The starting design is a nanobody (VHH) modelled against a DUF4367 domain-containing protein from Bacillales, with its three CDR loops spread over the target's strands and the neighbouring loops and helix.

Starting nanobody: QVQLVESGGGLVQPGGSLRLSCVASGFEDDVYSRYVMGWFRQAPGKEREGLSRIFFSRGPATSYSDSVKGRFTISRDNAKNTVYLQMNSLKPEDTAVYYCARNEDWNIARWDYDYWGQGTQVTVSS

Target: MRSHLLCIISALTLGLSTAPAYAAQEDKPQPLEEIYPQLGYKPVEEAVREFEEHTKEDLKLPTRLPPIPFTHIFGRFYEDKQYGINDGLSIEYINEDLGENHFNIDIRPLKNKIKLRNKGGQKIYRLQNGEEAIYIVDRNHTLLVFEKDHWQYMLGVSKRIADRVPPEMLVSIANSTILD

Predicted structure:
Amino acid sequence: MRSHLLCIISALTLGLSTAPAYAAQEDKPQPLEEIYPQLGYKPVEEAVREFEEHTKEDLKLPTRLPPIPFTHIFGRFYEDKQYGINDGLSIEYINEDLGENHFNIDIRPLKNKIKLRNKGGQKIYRLQNGEEAIYIVDRNHTLLVFEKDHWQYMLGVSKRIADRVPPEMLVSIANSTILD
Amino acid sequence: QVQLVESGGGLVQPGGSLRLSCVASGFEDDVYSRYVMGWFRQAPGKEREGLSRIFFSRGPATSYSDSVKGRFTISRDNAKNTVYLQMNSLKPEDTAVYYCARNEDWNIARWDYDYWGQGTQVTVSS
């Protein structure tokens, strides 16, 4: 009697809820060159040009990157035509073979900046120009948030690689936007 | 704890429509809001199939597999922390268990998402 019930419960429960085989399967991934354009991403230079034309302001991008390998870079300008409060530029550095190797730069006009409300776990760093940068650890990312000229920048990496991209590295990247 | 809960499955006739919902909870402390949610399905004896994705970065962006493009629409309601899959022009081959999933990494070339719902059955038959 117990064996029938245990077999039924175990087989049905394990087969439906624990499908760990799904996580181990090599599904048919789409190439990044196909997926990202479908989502409105394009070559970085083009996306930057669109963003500068829309905002009428020159943008300074970092000249340094995290010292980890990437295979692709894409940019996306988003125009919030409905409310005008979410205009921004996203730049994604991606590794097709090492998914945790993801670095992103999100930029928005200061008039549309995100107000940071998280009080715990934030740490303040000082940039070369004396301005503050806020280091944040959220659920899955580490972030450095800073302001320069007309922009709020958000630099982000996966928490899985935070040991290879420590806060000091993000600060170094941020400083590369400050001086020519 | 983090949780994804699907609803809206059921029995429907060919050519009919269903709307699936996926309510996410336990993610409210994210500052950066960089994640992707997707809808997947698995029919008996078949491999899991990715259907649609929606990105929660700045400005929504969506993608669709060829098998559902034009018939299915993914959308979101930020205030309710909910993602929808509107399924129109349903066919018998759409019969499957439908799952929502969330990936906190941006590697969208892979389908091994971090969090999964328990699934909701959709059956399309006369």

All structures and effects described here are computed rather than measured, and each outcome reflects how a structure prediction model rates the interface. Residues are numbered sequentially along each chain, not by an antibody scheme.

In CDR1, F27 and D30 meet target R139, Y32 lies against target D106, L143 and M154, and R34 forms a salt bridge with target E92. CDR2 rests F55 and A61 on target L39 and reaches the strands with R58. In CDR3, W106 touches target H102, I108 leans on the helix, and D105 and D114 pair with target R160. Each variant is compared with its parent, the best design up to that point.

What does I108V do, given that this CDR3 isoleucine touches I35, Y36 and L39 on the target's helix?

The variant ranks about level with the parent and is set aside. Valine, one carbon smaller, keeps target I35 and Y36 but no longer reaches L39, which suggests that this last contact is dispensable.

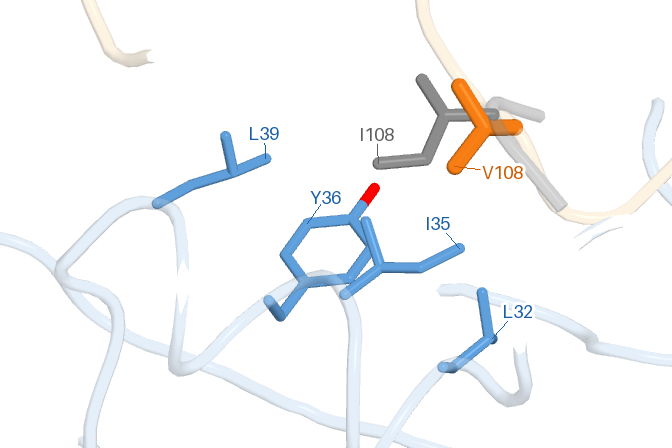
I108V is shown with the old side chain in gray, the new one in orange, and target L32, I35, Y36 and L39 in blue. Throughout, dashed lines are the polar contacts of just the one model drawn; the description keeps to bonds found in a majority of the models.

What about E28D, which shortens a CDR1 glutamate that only grazes target R117?

It brings a large predicted gain and becomes the parent. The aspartate forms salt bridges with target loop residues R117 and K119, plus a backbone hydrogen bond to K119. The nanobody shifts, so that its D30 leaves target R139 for the same basic pair and its V31 moves from target I136 to I114. Since the charge is unchanged, the benefit may come from how CDR1 settles as a whole.

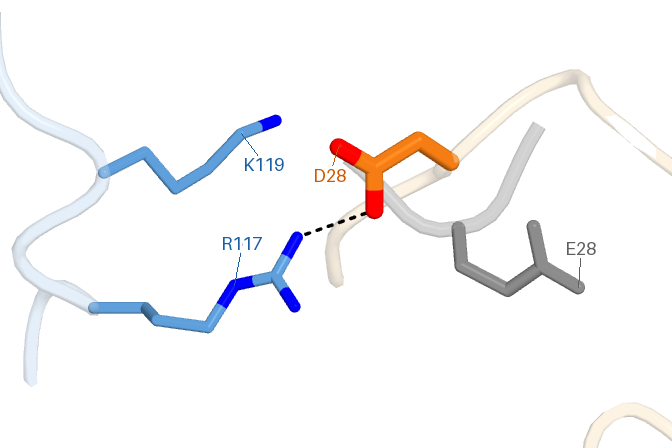
E28D is shown beside target R117 and K119.

How does F27M fare, where the CDR1 phenylalanine rests against target R139?

It ranks worse, so F27 stays. Methionine finds no lasting contact with the target. A flat ring probably offers the arginine a better surface to lie against than a flexible chain does.

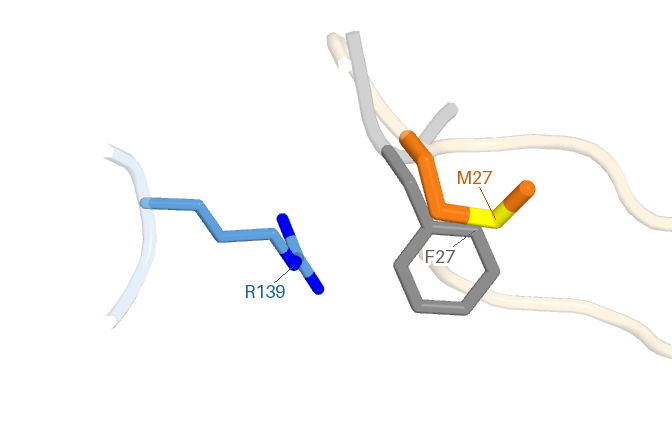
F27M is shown with target R139.

What happens when G59P, E104D and D105E are combined? In the parent, the G59 backbone in CDR2 hydrogen-bonds to target R76, while in CDR3, E104 engages target R139 and N140 and D105 pairs with target R160.

The ranking hardly moves, and none is carried forward. In a shifted pose, proline keeps the backbone bond and lies against target R76 and Y78. Binder D104 still holds target R139 and N140, while E105 trades the salt bridge for a hydrogen bond to target S158. The substitutions may each be harmless, or their effects may cancel.

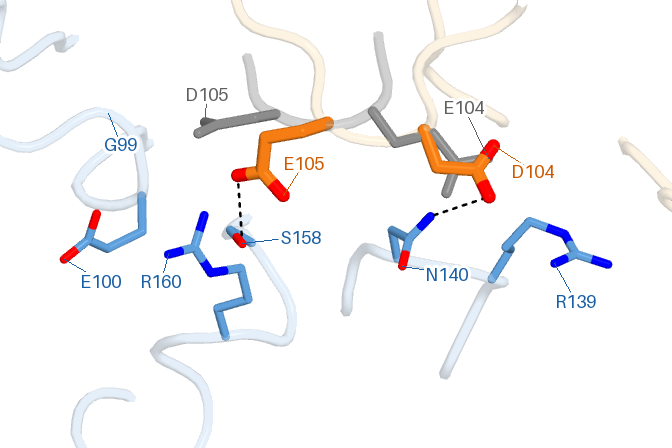
E104D and D105E appear among target residues including R139, N140, S158 and R160.

And R58V? This CDR2 arginine lies against target Y78, G88 and R108, makes a backbone hydrogen bond to R76 and forms a salt bridge with D106.

The variant is predicted to bind better and takes over as parent. Valine sits against target D106 and M154, and elsewhere binder E104 and D105 lose their salt bridges. A compact side chain plausibly fits these strands more easily, and it also removes a positive charge from beside target R108.

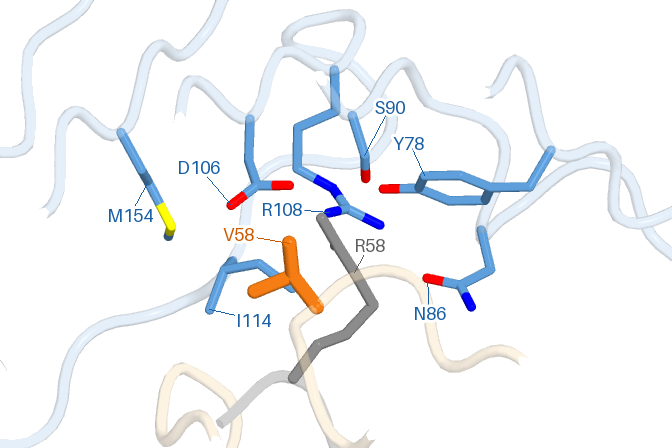
R58V is drawn with target Y78, D106, R108, M154 and their neighbours.

What comes of making D29Q, V58Y and Y115D together? Binder D29 in CDR1 brushes target R117, V58 touches target D106 and M154, and Y115 in CDR3 hydrogen-bonds to target R139.

The result is a large predicted loss, and the parent stands. The pose changes, neither Q29 nor D115 keeps a steady hold on the target, and Y58 retains target D106 without M154. Bulk at position 58 and the missing hydrogen bond could both matter, but their shares cannot be separated.

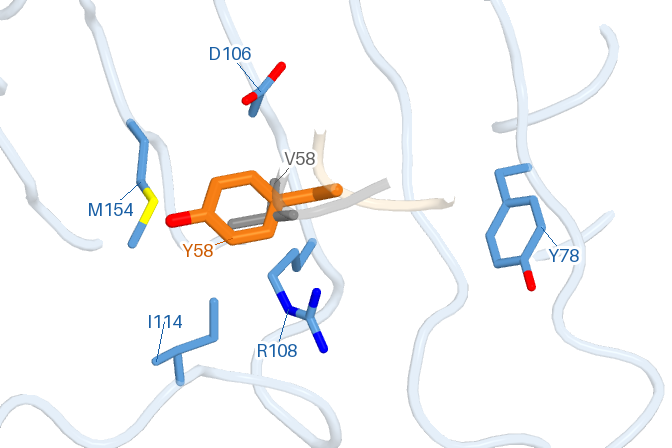
V58Y is shown near target Y78, D106, R108, I114 and M154.

What if V58F alone replaces the valine lying on target D106 and M154?

This ranks worse, so valine remains. As the nanobody moves, the ring meets target G88 and D106 but misses M154, and binder W106 loses target G99, E100 and R160. Both side chains are nonpolar, so size or shape is the likelier cause.

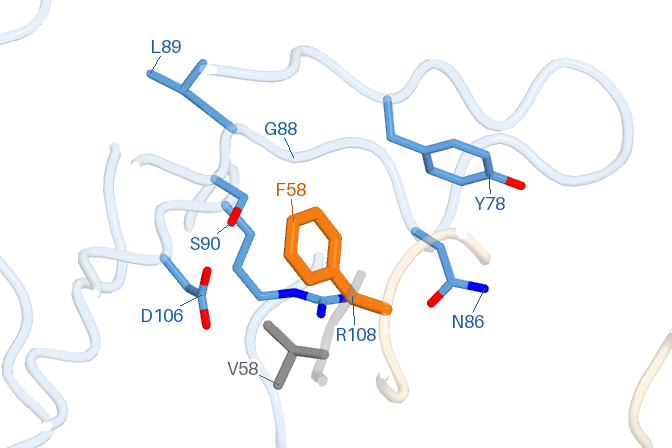
V58F appears with target residues including Y78, G88, D106 and R108.

How do V58T, T62V and I108P behave as a set? Binder V58 contacts target D106 and M154, T62 in CDR2 skims target Q38 and L39, and I108 now rests on target Y36.

They give a predicted gain, and all three pass into the new parent. In the adjusted pose, T58 hydrogen-bonds to target Y78 and touches I114 and M154. V62 remains marginal, P108 meets target I35, Y36 and L39, and binder E104 regains its salt bridge with target R139. Threonine adds a hydroxyl at about valine's size, and proline may steady CDR3 against the helix, but no single substitution can be credited.

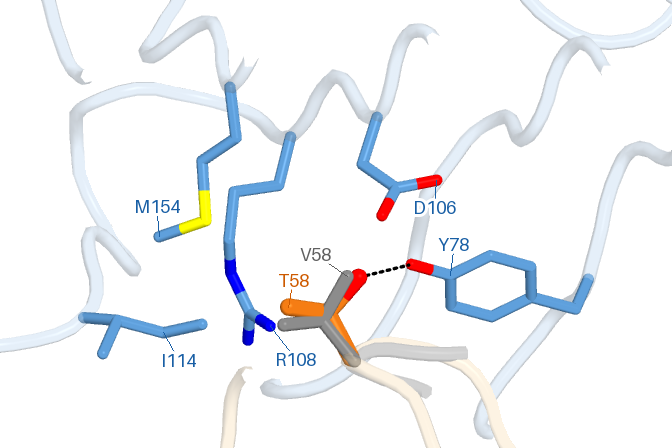
V58T is drawn among target Y78, D106, R108, I114 and M154.

What follows from Y32R, P60G and E104R? Binder Y32 nestles among target L116, I136, D138, L143 and M154, with a backbone hydrogen bond to H141. The P60 backbone in CDR2 bonds to target R76, and E104 holds target R139 and N140.

The variant ranks far worse and is dropped. The model cannot place it reliably, so there are no new contacts to interpret. Putting a charge in a largely nonpolar pocket, loosening CDR2 and facing target R139 with another arginine are all possible causes.

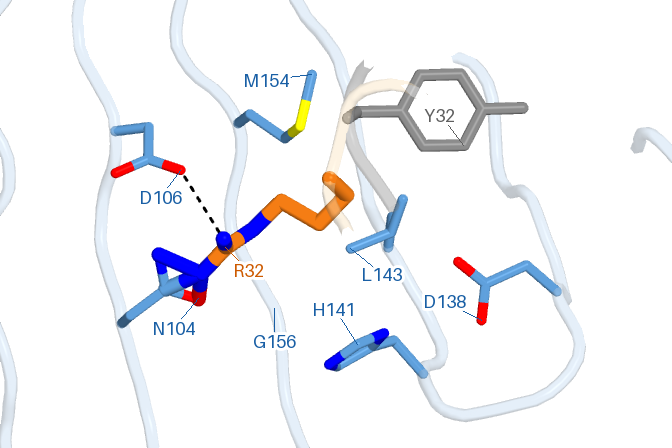
Y32R is shown with target D138, H141, L143, M154 and nearby residues.

What is the effect of D28K, which reverses the charge of the aspartate paired with target R117?

Predicted binding is essentially unchanged, and the parent keeps D28. The pose shifts and the lysine makes only glancing contact with target K119. The salt bridge therefore seems unnecessary in this parent, perhaps because binder D30 already engages that loop. It also cautions against attributing the E28D gain simply to charge pairing at position 28.

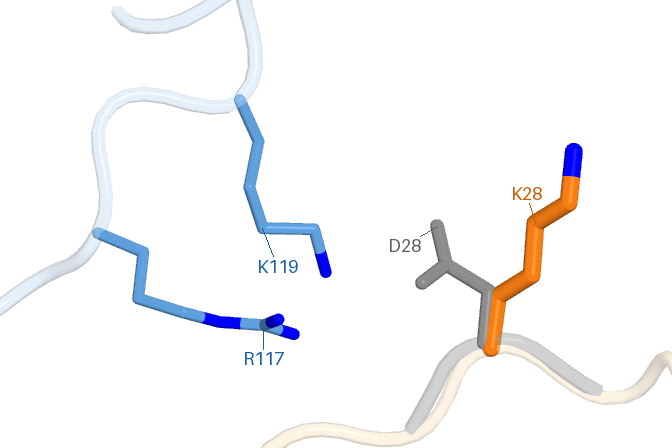
D28K appears beside target R117 and K119.

Where does W106Y rank, when this CDR3 tryptophan spans target Y36, Y41, E92 and H102?

It ranks worse than the parent and is not kept. Tyrosine makes a backbone hydrogen bond to target H102 but loses the broad packing, and the altered pose brings binder R110 near the like charge of target R160. The larger ring system is probably needed to fill this space.

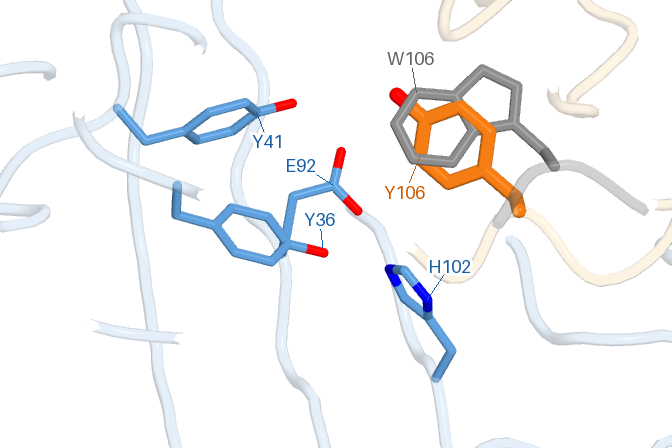
W106Y is drawn with target Y36, Y41, E92 and H102.

What about V31L, which enlarges the CDR1 residue touching target I114?

There is no clear predicted gain or loss, so V31 stays. Leucine touches the same isoleucine after a shift in pose, suggesting room for either aliphatic side chain.

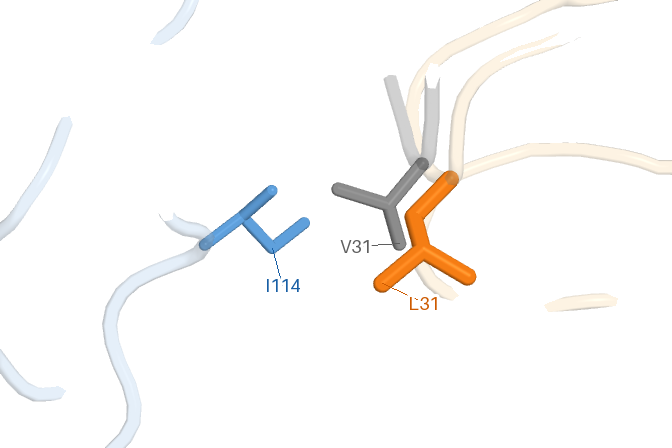
V31L is shown next to target I114.

How does the design respond to D30Y? This CDR1 aspartate forms salt bridges with target R117 and K119, while also lying near the negative target D138.

It is predicted to bind worse, and D30 is retained. In a shifted pose, tyrosine lies along target R117 and hydrogen-bonds to the backbone of K115, while binder T58 loses its bond to target Y78. The new contacts apparently do not make up for the charge pairing.

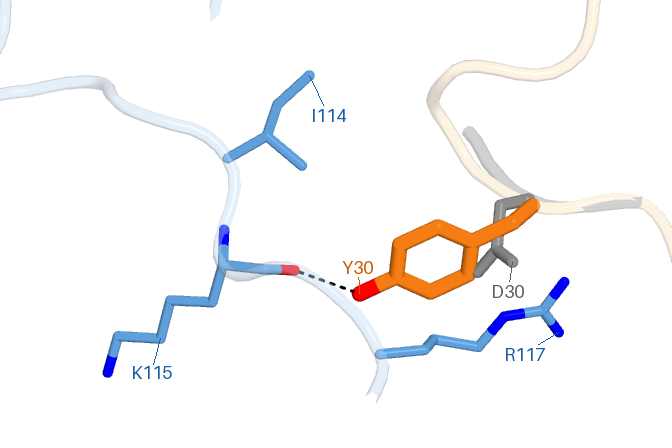
D30Y is shown near target I114, K115 and R117, with the parent overlaid on the new pose.

What does A109T change, at a CDR3 alanine just within reach of target L32 and I35?

The ranking stays much the same, as does the parent. The pose adjusts and threonine makes fuller contact with target I35, but extra packing at this edge seems to count for little.

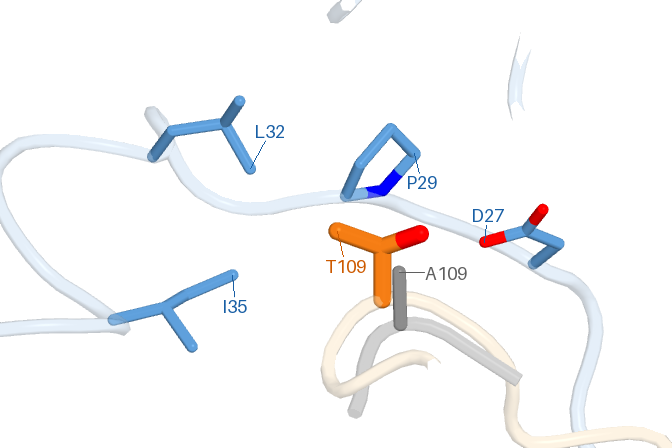
A109T appears with target D27, P29, L32 and I35.

And P108F, replacing the proline that sits on target I35, Y36 and L39?

A predicted loss follows, so proline stays. The nanobody repositions, and the phenylalanine lies against target loop residues G99 and R160 instead of the helix. The ring is probably too bulky for a site that accepts isoleucine, valine and proline.

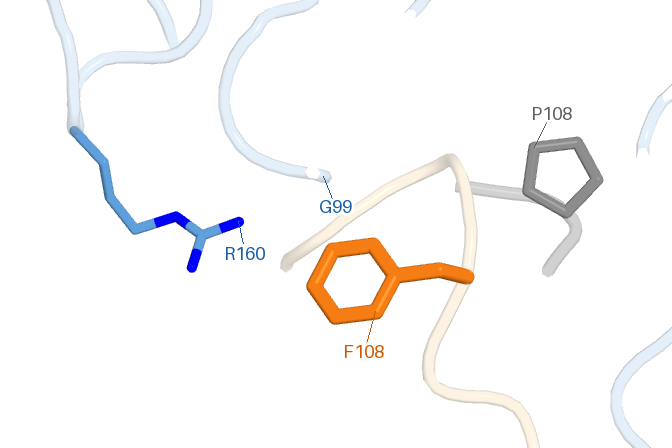
P108F is shown with target G99 and R160, with the parent superimposed on the new pose.

Which design ranks best overall?

It is the one carrying E28D, R58T, T62V and I108P. It ranks far better than the start, and its interface is predicted with confidence.

Its sequence is: QVQLVESGGGLVQPGGSLRLSCVASGFDDDVYSRYVMGWFRQAPGKEREGLSRIFFSTGPAVSYSDSVKGRFTISRDNAKNTVYLQMNSLKPEDTAVYYCARNEDWNPARWDYDYWGQGTQVTVSS

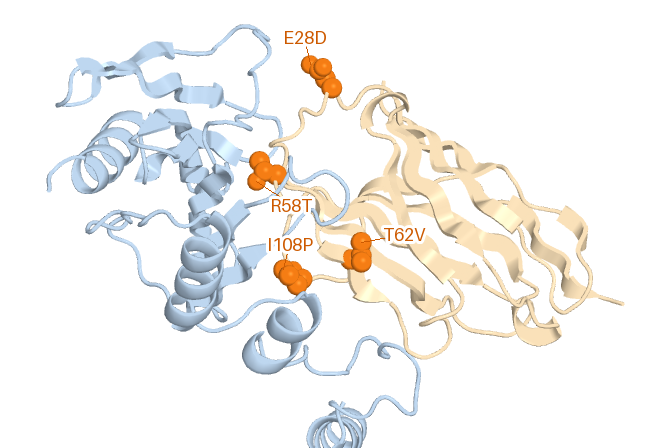
The whole final complex shows the target in pale blue and the binder in pale orange, with side chains that differ from the start as orange spheres.

What, then, does this target want from a binder?

In CDR1, the predictions favor an aromatic F27 against target R139 and an acidic D30 facing target R117 and K119. At position 28 they prefer aspartate to glutamate, although lysine does about as well in a later parent. Binder Y32 fills a mostly nonpolar pocket, R34 pairs with target E92 and D106, and E104 in CDR3 holds target R139 and N140, though none of these is tested alone.

Elsewhere, the predictions favor a small branched residue, valine or threonine, at binder position 58, a broad tryptophan at 106, and a compact nonpolar residue at 108 against the helix. They disfavor arginine at 58, aromatic rings at 30, 58 or 108, a smaller ring at 106, and the combination of Y32R, P60G and E104R.